The target is bacterial L-threonylcarbamoyladenylate synthase.

Target sequence: MKSCETSVDLAVEHLRQGHIVAFPTETYYGLAVDPDNQSAVERLFALKNRPVDKPLLLLIENTTQLRNLVSMVPQDFKPLMDKHWPGPLTLVFPALDSVSPKITAGSKTVGVRISPHPIAARLVQKFGKPITATSANLSGKPPAKTALEISTMFVSDIDFILDGGETTAGLCSTIVGLKGSQLIVIRQGEIDIFAA

Starting nanobody, numbered sequentially along the chain: DVQLVESGGGLVQAGGSLRLSCAASGFGYNILSSYWGRQAPGKGREWVSGIRDRGSNTYYADSVKGRFTISRDNAKNTLYLQMNNLKPEDTALYYCARQGVGGGANLYWGQGTQVTVSS

All structures and binding effects here are model predictions, and experiments might show something different.

## Position 104

Q: Binder G104, in CDR3, only grazes target A147 and D163. What does the swap G104S do?

A: Predicted affinity is higher, and this variant becomes the running best. Serine grazes the same two residues, so the contacts do not explain the gain. It may make the loop less floppy than glycine does.

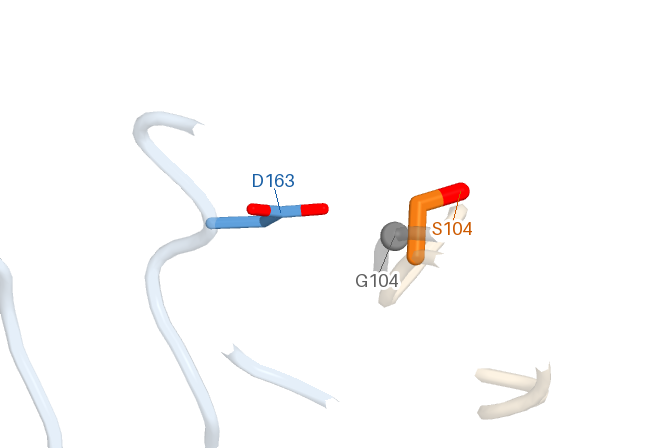
G104S beside target D163, with the old side chain gray, the new one orange and target residues blue. Here and below, any dashes link polar atoms that lie close in one sampled model; the text goes by what most predictions agree on, which may be fewer bonds.

## Positions 101 and 107

Q: In the binder's CDR3, V101 rests against target S151 and I161, and L107 against target L10. How does V101Y+L107N fare?

A: It scores far below the running best, with no reliable binding position. Tyrosine may be too bulky, or asparagine too polar beside a leucine, but their effects cannot be separated.

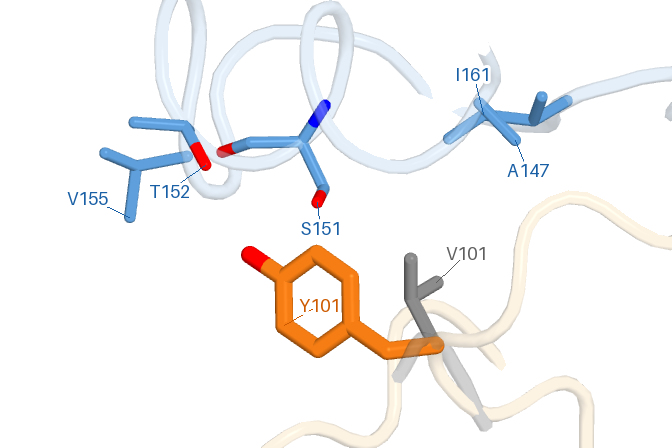
V101Y overlaid on the earlier pose, near target S151, V155 and I161.

## Positions 35 and 59

Q: Binder Y35, in CDR1, contacts target L10, H14 and F160 and hydrogen-bonds to H14. Binder Y59, in CDR2, lies against target E13 and Q17. What follows from Y35A+Y59K?

A: Predicted affinity is far lower, and the binder's placement becomes uncertain. Removing both aromatic rings probably uncovers much of the target helix, though either swap could be responsible.

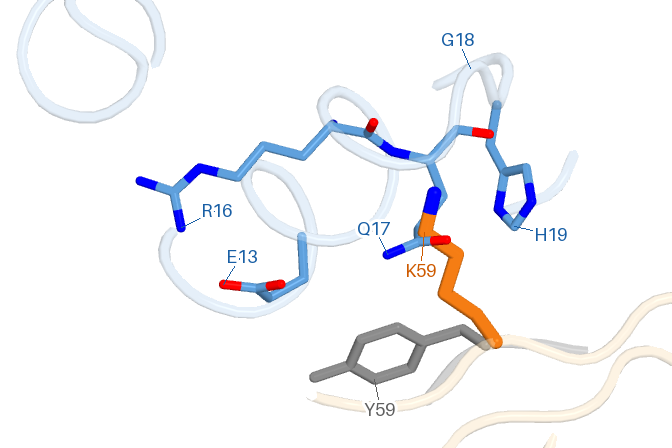
Y59K overlaid on the earlier pose, near target E13, R16 and Q17.

## Position 35

Q: What if Y35R alone replaces the binder tyrosine that meets target L10, H14 and F160?

A: The variant falls far below the running best and has no dependable pose. A flexible, charged arginine is likely a poor substitute for a ring that both covers hydrophobic side chains and offers a hydrogen bond.

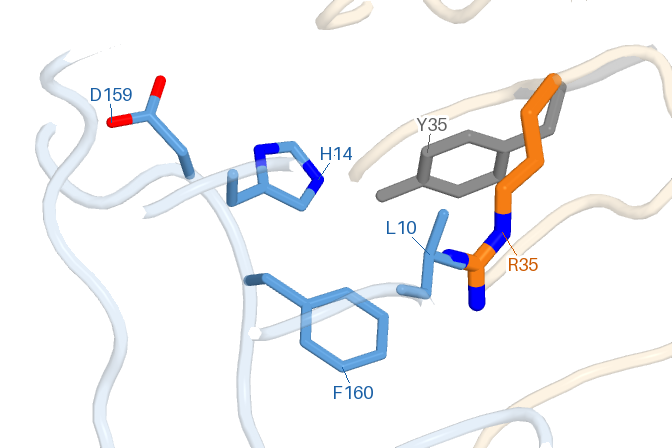
Y35R overlaid on the earlier pose, near target L10, H14 and F160.

## Position 99

Q: Binder Q99, in CDR3, sits against target F160 and I161 and hydrogen-bonds to the I161 backbone. How does Q99M compare?

A: Its predicted affinity is far lower, and no convincing complex emerges. Methionine is similar in size but lacks glutamine's amide, which suggests that the bond to the target backbone matters.

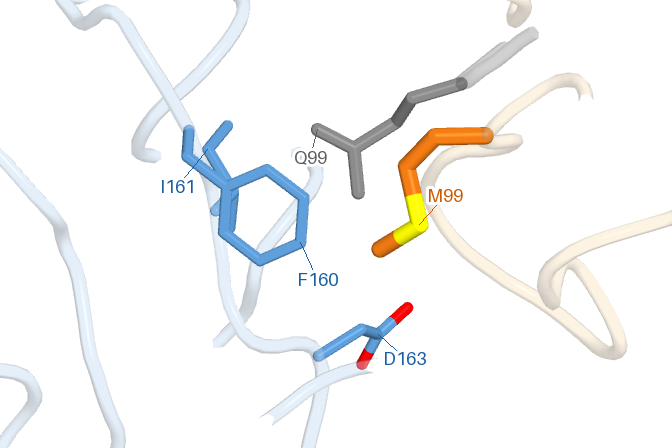
Q99M with target F160, I161 and D163.

## Position 54

Q: Binder R54, in CDR2, touches target S156 and hydrogen-bonds to it. What does reversing the charge with R54E do?

A: The variant scores below the running best. Glutamate only brushes S156. Binder R52 gains contacts with target S156 and the I158 backbone and no longer sits close to target R43, but this apparently does not repay the lost bond.

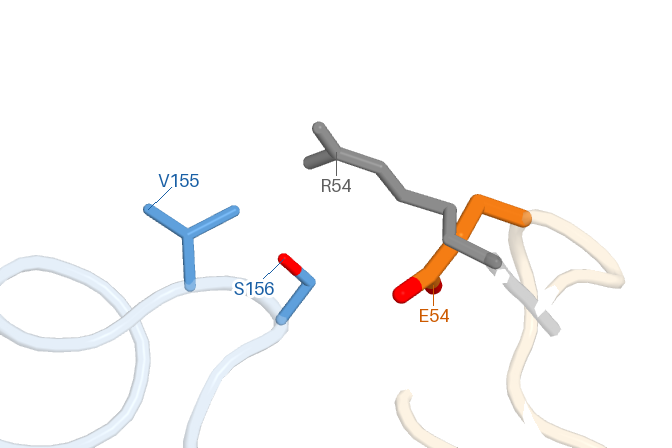
R54E with target V155 and S156.

## Positions 33 and 105

Q: Binder S33, in CDR1, hydrogen-bonds to the backbone of target D159. Binder A105, in CDR3, nestles against target I161 and D163, and its backbone bonds to D163. What happens with S33R+A105P?

A: Predicted affinity is much lower, with no trustworthy pose. Proline lacks the backbone hydrogen that probably bonds to D163, and arginine may fit poorly, but neither swap is tested alone.

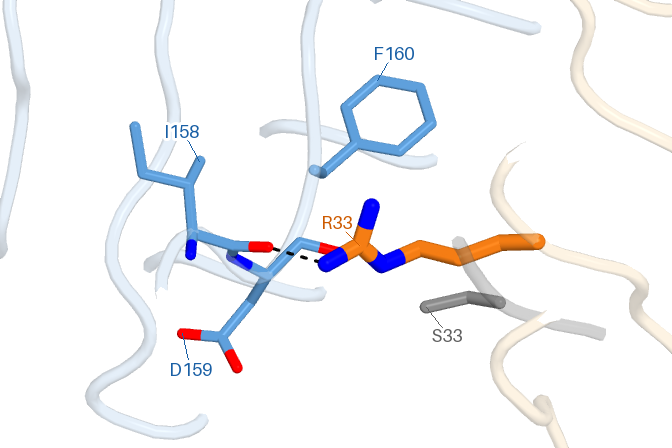
S33R with target I158, D159 and F160.

## Positions 33 and 103

Q: Binder S33 still bonds to the target's D159 backbone, while G103, in CDR3, skims target L148. Where does S33W+G103P rank?

A: It scores above the running best, and both swaps are carried forward with G104S. Tryptophan lies against target H14, H19 and D159 and hydrogen-bonds to D159, while binder L32 gains contact with target S156. Proline still only skims L148. The large ring plausibly bridges the target's helix and loop, though proline may also help by stiffening CDR3.

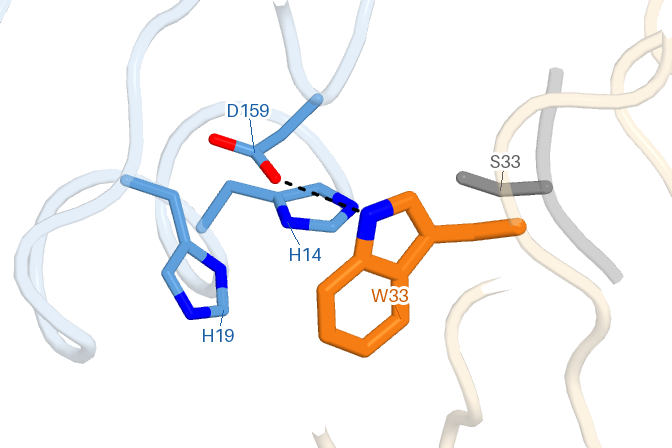
S33W with target H14, H19 and D159.

## Position 59

Q: Binder Y59 covers target E13 and Q17. What is the effect of Y59R?

A: Predicted affinity is far lower than for the running best, and the binder cannot be placed with confidence. Although E13 is acidic, this site seems to need nonpolar packing more than an opposite charge.

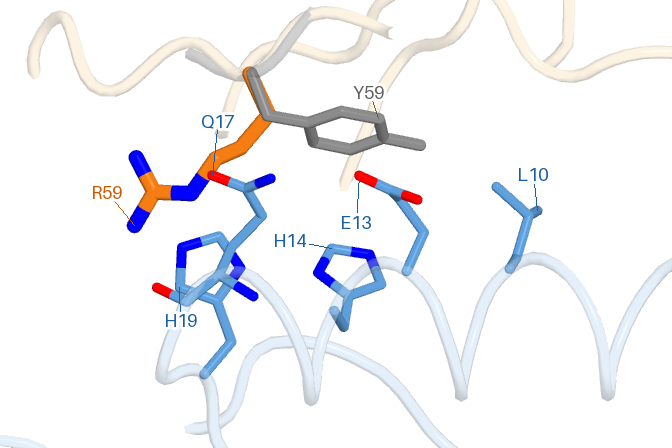
Y59R overlaid on the earlier pose, near target E13, H14 and Q17.

## Positions 33 and 103 again

Q: Binder W33 spans target H14, H19 and D159, and P103 lightly meets target L148. How does W33T+P103V do?

A: It ranks below the running best. Threonine bonds to the D159 backbone but reaches neither histidine, and valine stays marginal at L148. Binder L32 and V101 also lose contacts, while R52 gains one with target D159. The missing ring is the likelier cause, although the pair does not isolate it.

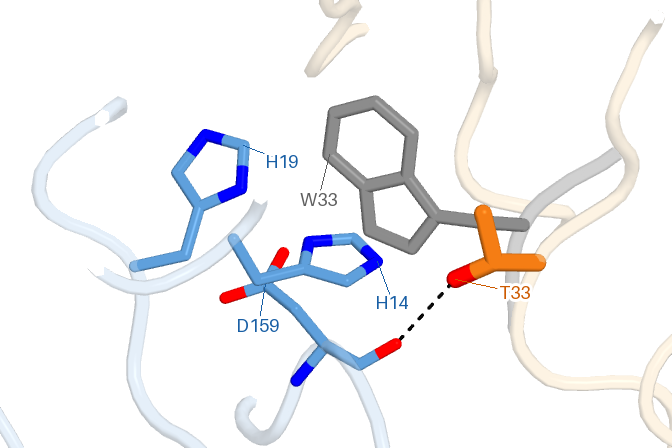
W33T with target H14, H19 and D159.

## Positions 54 and 104

Q: Binder R54 hydrogen-bonds to target S156, and S104 grazes target A147 and D163. What comes of R54S+S104R?

A: This pair has lower predicted affinity. S54 makes no lasting contact, R104 only brushes D163, and binder V101 parts from target I161. Losing the S156 bond may contribute, as with R54E, but the new arginine could share the blame.

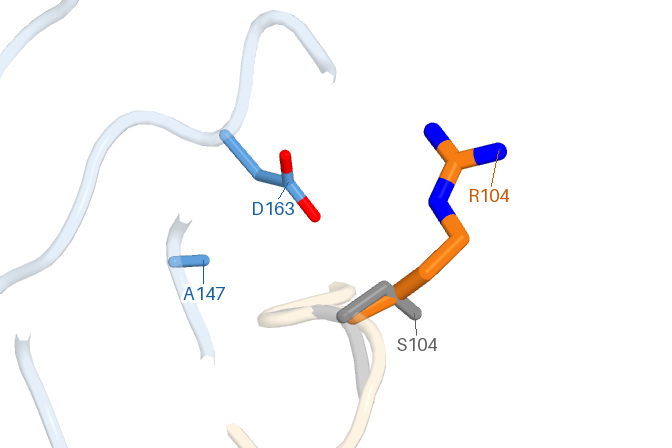
S104R with target A147 and D163.

## Position 33

Q: Binder W33 contacts target H14, H19 and D159. What does W33A do on its own?

A: The variant scores below the running best. Alanine holds no stable contact, the binder shifts, and its L32 loses touch with target I161. This single swap supports a role for tryptophan itself, probably in steadying the pose.

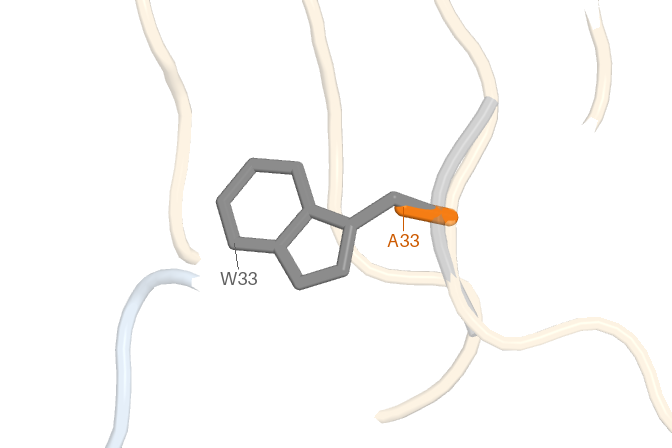
W33A, with the old binder overlaid on the new pose.

## Position 52

Q: Binder R52, in CDR2, hydrogen-bonds to the target's S156 backbone and sits near the like-charged target R43. How does R52H fare?

A: Predicted affinity is lower. Histidine makes only glancing contact with target S156 and D159, while binder N30 gains a hydrogen bond to target S151. Arginine's reach to the backbone appears to outweigh any repulsion from R43.

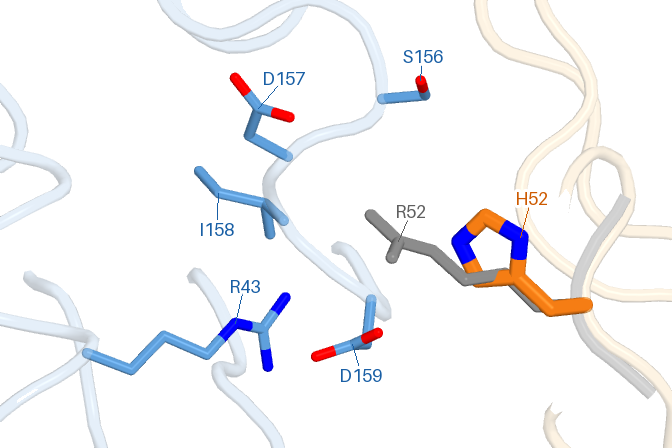
R52H with target R43, S156 and D159.

## Position 105

Q: Binder A105 fits against target I161 and D163, with a backbone bond to D163. What happens when A105G removes its methyl group?

A: The result scores far below the running best. The hydrogen bond survives, but the packing is gone. The methyl probably fills a small space at the interface, and glycine may also loosen the loop.

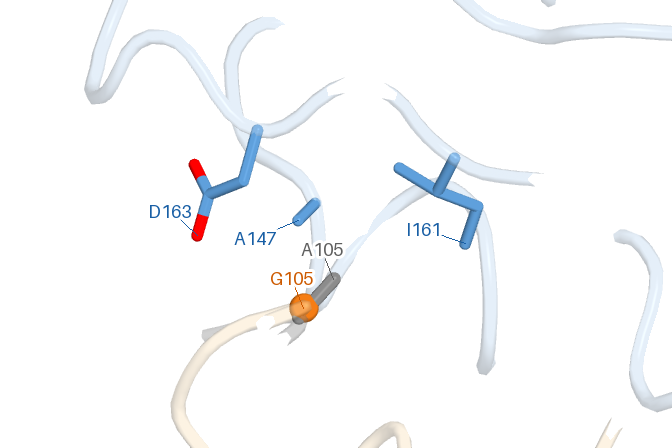
A105G with target A147, I161 and D163.

## Position 59 again

Q: Binder Y59 rests on target E13 and Q17. What is the effect of Y59L?

A: Predicted affinity is higher, so Y59L joins the running best. Leucine keeps both contacts and adds target H14. In the binder's framework, W47 reaches target E13 and the R45 backbone bonds to target T6. Binder R52 is no longer close to target R43, although Y35 loses its packing against target H14, and L107 against target L10. A compact nonpolar side chain may seat the binder better on the helix than tyrosine or a long, charged one.

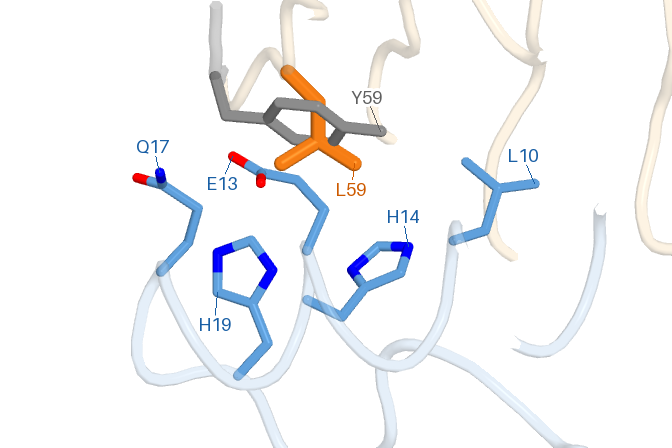
Y59L with target E13, H14 and Q17.

## Position 54 again

Q: In the running best, binder R54 now has no persistent target contact. What does R54V do?

A: Predicted affinity is about the same, and the running best keeps R54. Valine makes no stable contact either. The position seems to matter only while it reaches target S156, as it does before Y59L.

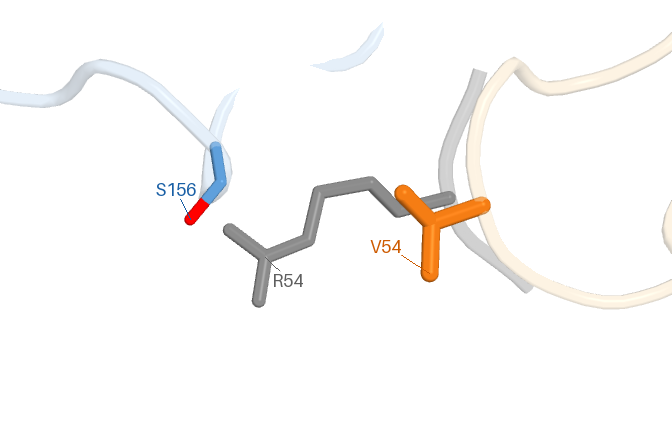
R54V with target S156.

## The overall best

The best design carries S33W+Y59L+G103P+G104S. Its predicted affinity is far higher than the start's, and its interface is modelled with confidence.

Final sequence: DVQLVESGGGLVQAGGSLRLSCAASGFGYNILWSYWGRQAPGKGREWVSGIRDRGSNTLYADSVKGRFTISRDNAKNTLYLQMNNLKPEDTALYYCARQGVGPSANLYWGQGTQVTVSS

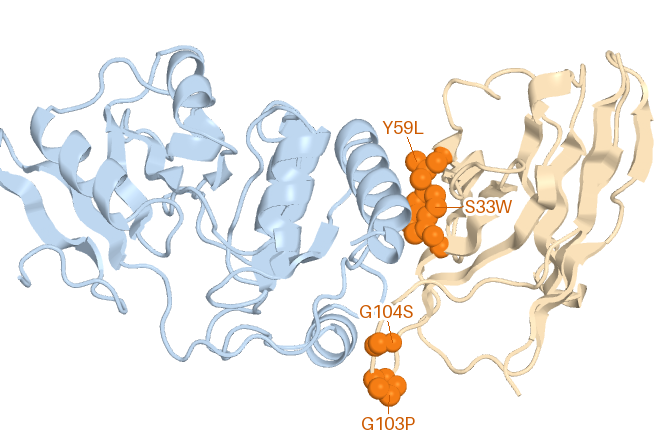
The final complex, with the target pale blue, the binder pale orange and side chains that differ from the start as orange spheres.

## What the target wants

The predictions favor a binder that covers both the target helix from T6 to Q17 and the target loop from S156 to D163. On the helix, they favor aromatic and nonpolar side chains: binder Y35 against target L10 and nearby F160, with a hydrogen bond to H14, and binder L59 across target E13, H14 and Q17. Binder W33 links the two regions through target H14, H19 and D159. Binder L32, R45, W47 and W109 also make contacts, but no variant tests them.

Along the loop, the predictions favor bonds to the target backbone and close packing. Binder Q99 offers an amide to target I161, binder R52 bonds to target S156 and forms a salt bridge with D159, and binder A105 supplies both a methyl group and a backbone bond at target D163.

They disfavor arginine at binder positions 35 and 59, methionine at 99, histidine at 52, glycine at 105 and a small side chain at 33. Y101, N107, R33 and P105 also warrant caution, although each is seen only alongside another swap.